# Changes to a minibinder against HypA

The target is hydrogenase maturation factor HypA from a Thermoplasmata archaeon.

Target sequence: MHELSVMSQVADSIIRLAKERQAIKVEKVHIQVGDLTFLVADQLQFAWEIYTKDLGPPLEGAVLTLESIQARGSCPVCTYSGPLKVVEFPESHFSTPVLDCPECGEVVEVTEGRDLIIRDIQLQVPDVEGVTENG

Starting binder sequence: QRLKRIQLRLPQRFRKGKGNMSEFQKRNQRIIASFQKEAEKALKNGDYEEAEKYRRRIEFLREQMKDKYFWEPEKPPSEVDIQERIIQ

The predicted pose of the binder on its target:
């Protein structure tokens, strides 16, 4: 999975939102990372640091918070709805999600865990209320 | 200047797609060139640790630019339902 390309899109989206609000600083960004993205948190942080420094204010120095989201699925054939299992292959140090329904064996529909999500951001913006009259 | 803090809640989703690969490559090529200049400046100043930090960043960018697919937003930011509140 490729952390740089998703963080490029994230940074562009946040910069646009910050400019629409005339923000002087983006303080925090909260991102949810689905388990099935297979994005590596340390690499997301590294990409974030590169792009926020390149883009500069108001984004430079913004704190990135990453939250893992468990993969979940539902079966289109039966009533299963729940977490997706991960199969580990200890000899190869390899793991993969199991997409087969544990009740009927049909391929489940992934309902959560496939996306990266900007949940919220925190900004400092000008408070321009109460401007006095100018002569 | 008076300031206030706000929170924007916006569940904007990103998925694998065929987004702006050309623009992504151009952006990262510009950043690599900038890091090369910074590494050269650091070497001139004898700051070898600083030069190495830029070399690692360049390597990271080049490795990530080998990707054959690209992430894209599910919908444009202007179409995302944004809830805004003042933070106390």
């Amino acid at each position: 999975m490729h952390e740089l390309s998703v963080m490029s899109q994230v940074a562009d989206s946040i910069i646009r939102l910050a400019k629409e609000r005339q923000a002087i600083k983006v303080e925090k960004v909260h991102i949810q990372v689905g388990d099935l993205t297979f994005l590596v948190a340390d690499q997301l942080q590294f990409a974030w640091e590169i792009y926020t420094k390149d883009l500069g204010p108001p984004l430079e120095g913004a704190v990135l918070t990453l939250e893992s989201i468990q993969a979940r699925g539902s079966c289109p054939v039966c009533t299963y709805s729940g977490p997706l299992k991960v199969v580990e292959f200890p000899e190869s140090h390899f793991s993969t999600p199991v997409l087969d329904c544990p009740e009927c064996g049909e391929v489940v529909e992934v309902t959560e865990g496939r996306d990266l999500i900007i949940r919220d951001i925190q900004l400092q913006v000008p408070d321009v209320e109460g401007v006095t009259e100018n002569g | 200047q008076r300031l206030k803090r706000i929170q924007l809640r916006l569940p904007q989703r990103f998925r694998k797609g065929k987004g702006n690969m050309s623009e992504f490559q151009k952006r990262n090529q510009r950043i690599i060139a900038s890091f090369q200049k910074e590494a050269e400046k650091a070497l001139k100043n004898g700051d070898y640790e600083e030069a190495e930090k830029y070399r690692r960043r360049i390597e990271f960018l080049r490795e990530q630019m080998k990707d054959k697919y690209f992430w894209e937003p599910e919908k444009p930011p202007s179409e995302v339902d944004i809830q805004e509140r003042i933070i106390q």

All structures and binding effects described here are computed predictions, not measurements.

1. Problem: Would the binder's I31H mutant be a stronger or weaker candidate? Solution: Weaker, by prediction. In the binder's first helix, I31 rests against target I50, Y51 and D54. Histidine adds a hydrogen bond to D54 but loses I50, suggesting that the polar bond cannot replace the hydrophobic contact. The starting design remains the running best.

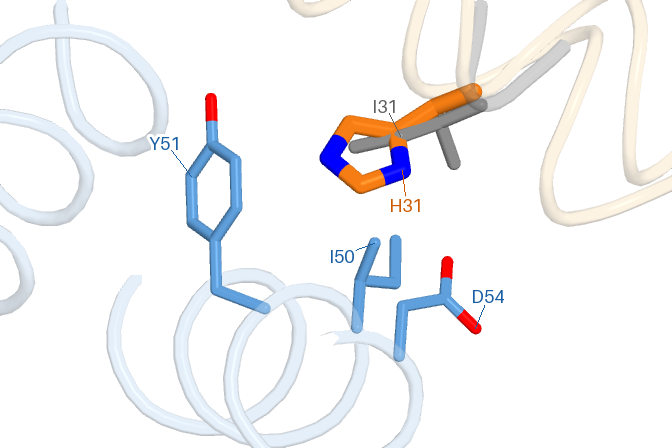
I31H beside target I50, Y51 and D54, with the old side chain gray, the new one orange and target residues blue. Each close-up shows one of several predicted models, with close polar atoms joined by dashes; the discussion ignores those that don't recur across predictions.

2. Problem: Is I6R/F24L/E72F bad news for binding? Solution: Yes, predicted binding suffers. In the binder's first strand, R6 keeps the backbone bond to target L123 but no longer packs against it. Shrinking F24 in the first helix loses target L4 and S8, while second-strand position 72 hardly engages either way. Lost hydrophobic packing is a plausible cause, though no change is isolated.

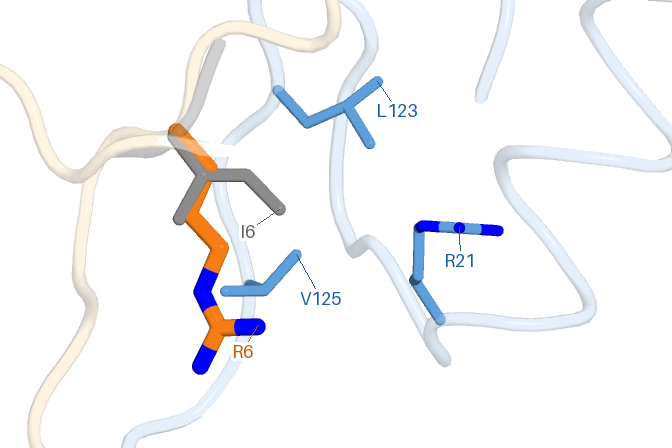
I6R with target R21, L123 and V125.

3. Problem: After R57Y/D67E/E72T, does binding go down? Solution: No, it is predicted to stay about level. In the binder's second helix, Y57 keeps target F46 and I50, reaches K53 and hydrogen-bonds to E49. Binder loop residue E67 bonds to the backbone of target M1, and binder T72 makes no lasting contact. The added contacts bring no clear benefit, and the changes are not kept.

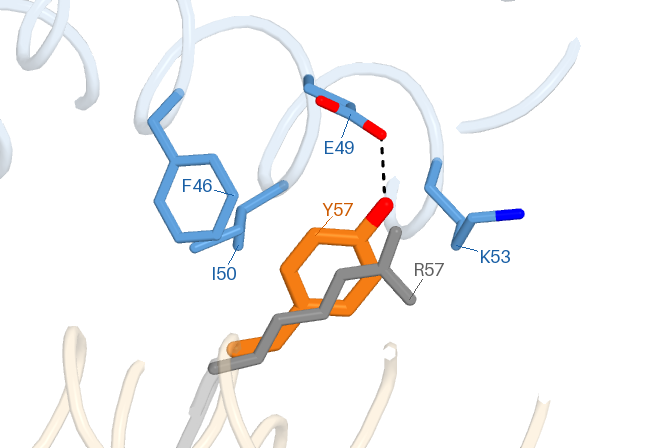
R57Y with target F46, E49, I50 and K53.

4. Problem: If I introduce F24K/R27A, does binding go down? Solution: Yes, modelled binding drops. Binder F24 lies against target L4, S5 and S8, while binder R27 hydrogen-bonds to target S8, forms a salt bridge with D12 and touches Y51. Neither replacement holds a steady contact, so the first helix probably loses both hydrophobic and polar support.

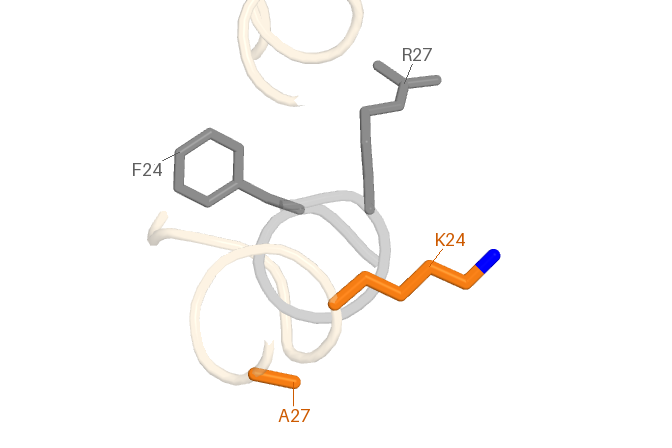
F24K/R27A, with the old binder laid onto the new pose.

5. Problem: Would I6K/D67L/I82Q make a stronger or weaker candidate? Solution: Far weaker, by prediction. In the running best, binder I6 meets target L123 and V125, binder D67 meets target H2, and binder loop residue I82 grazes target L17 and R21. The mutant cannot be placed reliably, so its contacts offer no explanation. Together with I6R, it hints that positive charge suits position 6 poorly.

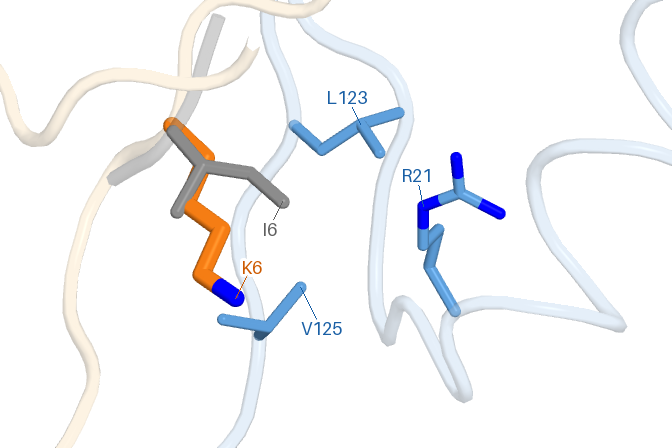
I6K with target R21, L123 and V125.

6. Problem: Is Q12L/Y69V bad news for binding? Solution: No, good news: predicted binding rises. In the binder's first strand, L12 gives up a hydrogen bond to target S13 but settles against I118, keeping the backbone bond there. Binder loop residue V69 packs against target H2, which tyrosine only brushes. Either contact may help, and this mutant becomes the running best.

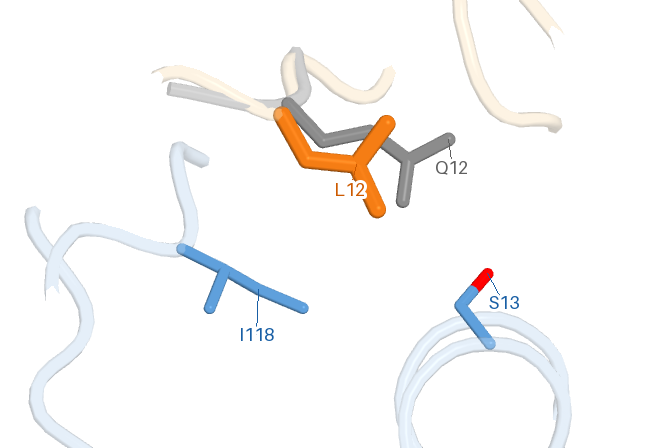
Q12L with target S13 and I118.

7. Problem: After F14Y/R30E, does binding go down? Solution: Yes, it is predicted to fall. The binder's first-strand F14 nestles among target Q9, V10, L116 and I118, and its first-helix R30 pairs with target D54. Neither replacement stays in contact. A hydroxyl may be unwelcome in that largely hydrophobic site, and glutamate may repel D54, but the effects cannot be separated.

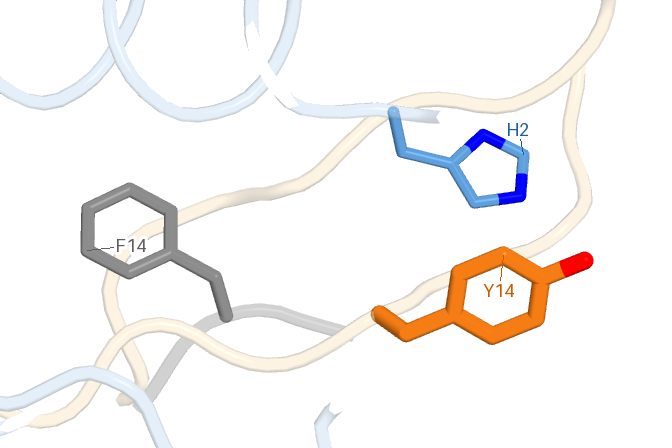
F14Y with target H2, the old binder laid onto the new pose.

8. Problem: If I introduce R5A/L10K, does binding go down? Solution: Yes, computed binding drops. On the binder's first strand, A5 loses the salt bridge to target E27. Binder K10 loses target I118 and I121, along with the backbone bond to R119. Placing a charge against those isoleucines plausibly disturbs the strand pairing.

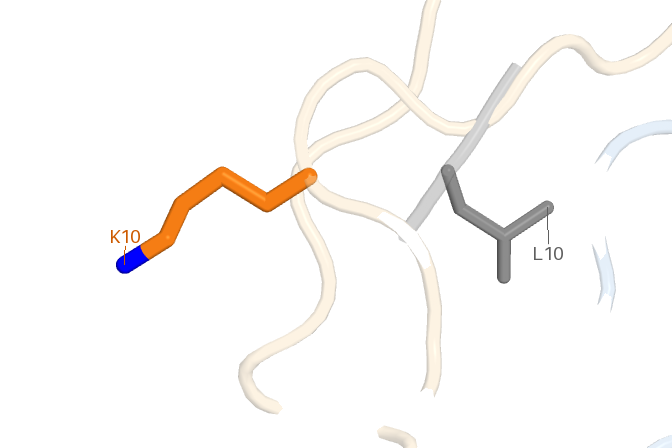
L10K, with the old binder laid onto the new pose.

9. Problem: Would F70M make a stronger or weaker candidate? Solution: Stronger, the prediction suggests. In this binder loop, methionine keeps target S5 but lets go of Q9, and binder P77 loses target R16. These contacts do not explain the gain. F70M joins the running best.

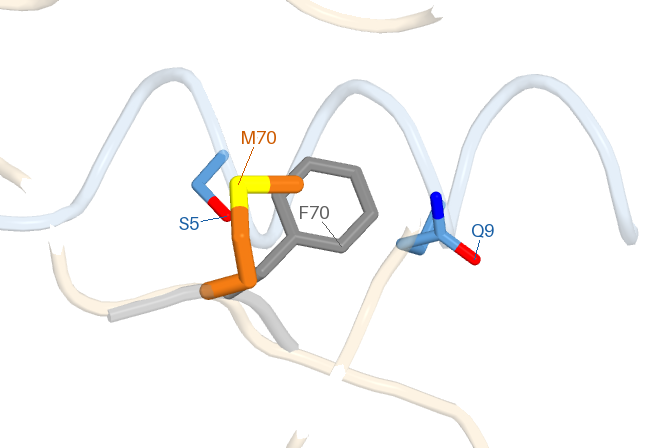
F70M with target S5 and Q9.

10. Problem: Is F14W/F60P/P77E bad news for binding? Solution: Yes, predicted binding suffers greatly. Binder W14 adds target V6 and S13, and binder loop residue E77 pairs with target R16, though close to the like-charged E20. In the binder's second helix, P60 loses all of phenylalanine's packing against target Q43, F46, A47 and I50. Proline also tends to break helices, making it the likeliest culprit, though an unproven one.

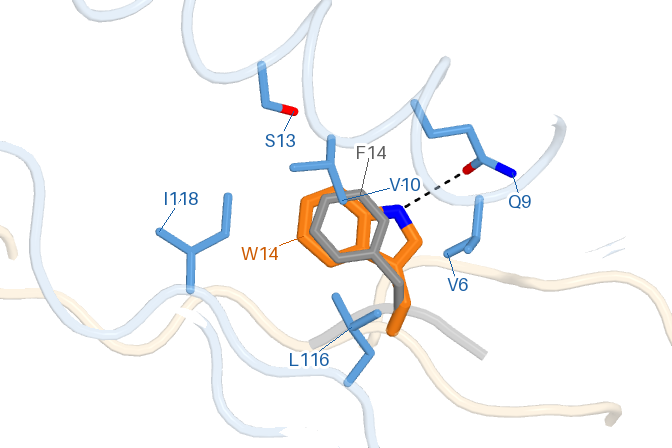
F14W with target V6, Q9, V10, S13, L116 and I118.

11. Problem: After Q1I, does binding go down? Solution: Yes, it is predicted to fall sharply. The binder's terminal Q1 only skims target P126, whereas isoleucine lies against target I24 and Q124. The pose shifts: binder R2 moves its backbone bond from target D127 to V125, and binder K4 from target V125 to L123. The new hydrophobic contact may pull the strand into a poorer register.

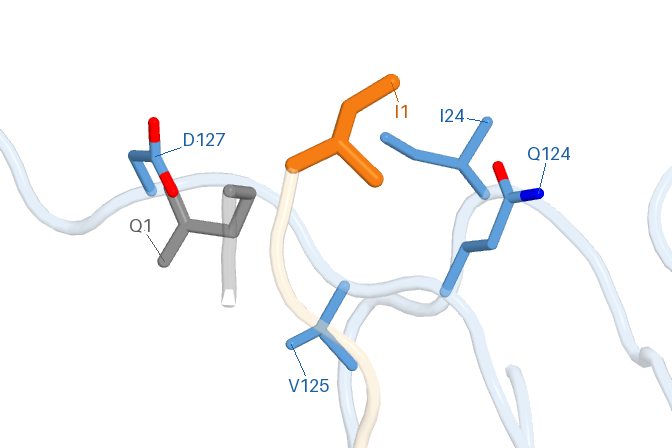
Q1I with target I24, Q124, V125 and D127, the old binder laid onto the new pose.

12. Problem: If I introduce K16E/R27M, does binding go down? Solution: Yes, modelled binding drops. First-strand position 16 scarcely reaches target H2 either way. Binder M27 keeps target Y51 but loses the S8 hydrogen bond and D12 salt bridge. As with R27A, this suggests that arginine's charged tip matters.

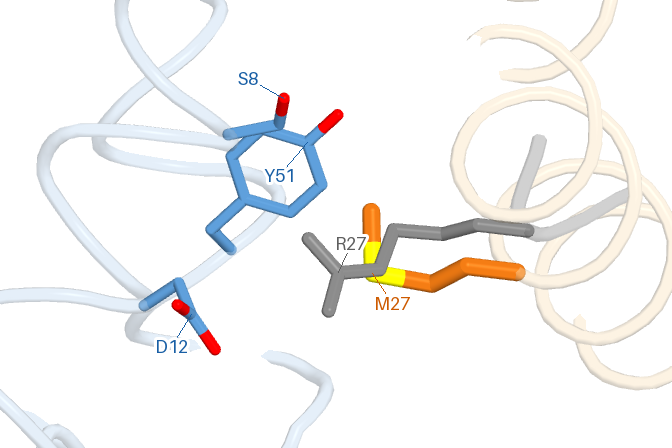
R27M with target S8, D12 and Y51.

13. Problem: Would W71F make a stronger or weaker candidate? Solution: Neither; predicted binding is about equivalent. In the binder's second strand, the smaller ring keeps target H2, V6 and L39 while losing S5 and T37, contacts that appear dispensable. The running best retains W71.

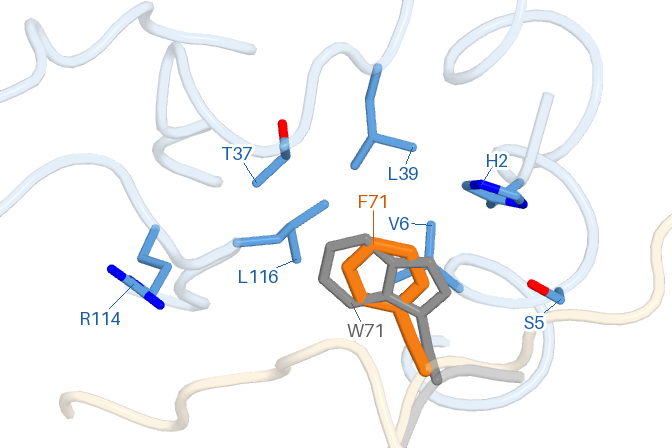
W71F with target H2, S5, V6, T37 and L39.

14. Problem: Is R5E/R9Q bad news for binding? Solution: No, the prediction is roughly neutral. The binder's first strand loses salt bridges to target E27 and D120. Binder E5 sits near the like-charged target E27 but keeps a hydrogen bond to Q122. These bridges seem to matter little, which points toward L10K as the trouble in mutant 8. The running best is unchanged.

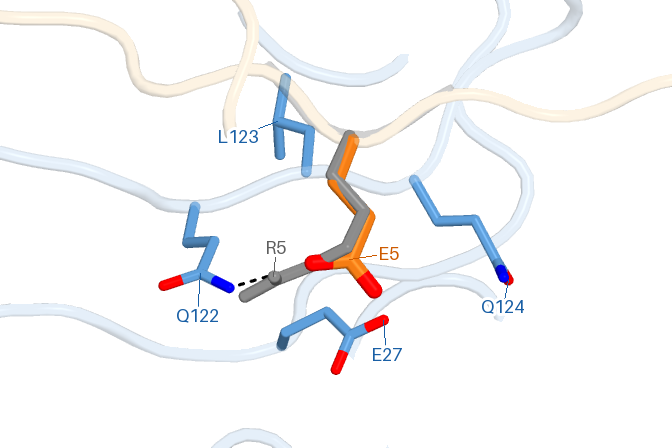
R5E with target E27, Q122, L123 and Q124.

15. Problem: After R56H/L61M, does binding go down? Solution: No, it is predicted to go up instead. In the binder's second helix, H56 leans on target F46, which arginine hardly reaches, and binder M61 retains leucine's contacts with target L4 and I50. A closer fit around F46 may be responsible, though neither change is tested alone. Both enter the running best.

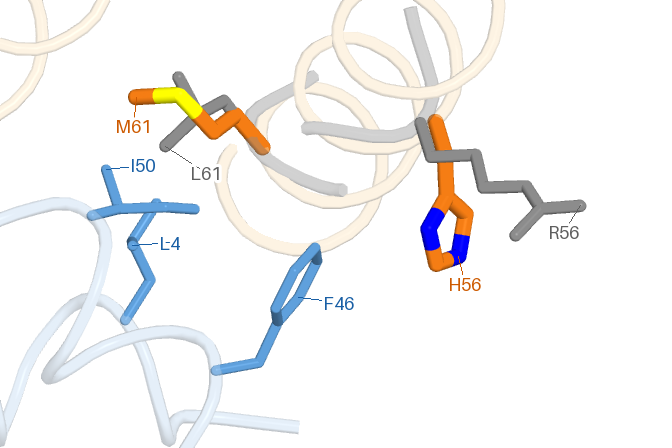
R56H/L61M with target L4, F46 and I50.

16. Problem: If I introduce L10M/L12H/R57M, does binding go down? Solution: No, computed binding goes up. Binder M10 adds target L17 and I118 to its I121 contact. Binder H12 restores the hydrogen bond to target S13 while still resting on I118. Binder M57 extends from target F46 to E49, I50 and K53. Fuller packing in both regions may explain the gain, and all three changes are kept.

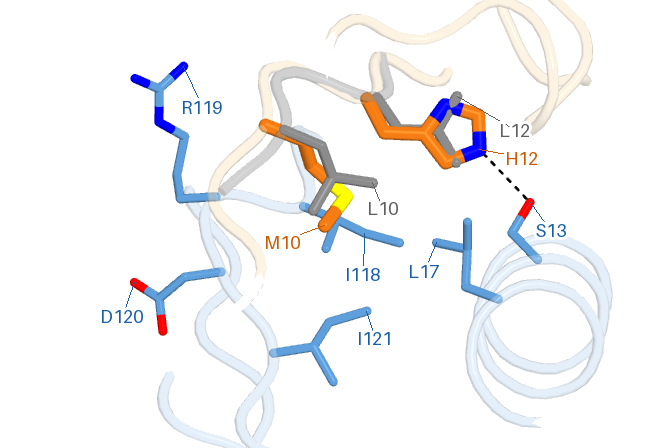
L10M/L12H with target S13, L17, I118, R119 and I121.

The overall best is mutant 16, which carries L10M/Q12H/R56H/R57M/L61M/Y69V/F70M and is predicted to bind far better than the start.

Final sequence: QRLKRIQLRMPHRFRKGKGNMSEFQKRNQRIIASFQKEAEKALKNGDYEEAEKYRHMIEFMREQMKDKVMWEPEKPPSEVDIQERIIQ

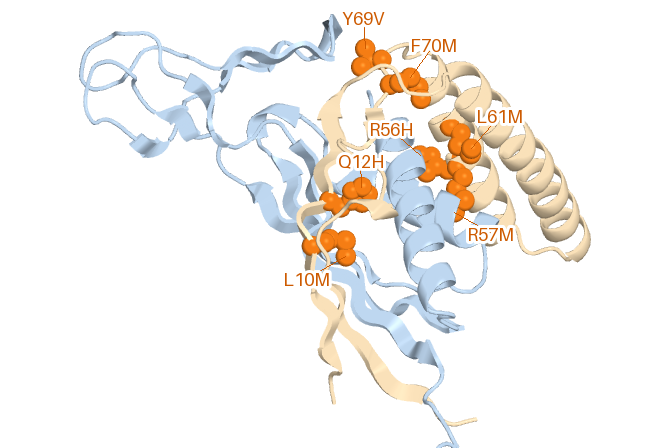
The final complex, with the target pale blue, the binder pale orange and side chains that differ from the start as orange spheres.

Against this target, the predictions favor a binder strand paired in register with target L116 through D127. It carries hydrophobic side chains at binder positions 6, 8 and 10, phenylalanine at 14, and a residue at 12 that can both pack and hydrogen-bond. Against the target's helices, they favor binder F24, I31 and F60 for packing, R27 for pairing with target D12, and H56, M57 and M61 around target F46 and I50. Binder V69 and M70 suit the loop, and position 71 accepts tryptophan or phenylalanine.

The predictions disfavor isoleucine at binder position 1 and histidine at 31. Less certainly, since these changes come in combinations, they argue against positive charge at 6 or 10, tyrosine at 14, glutamate at 30, proline at 60, and giving up F24 or R27.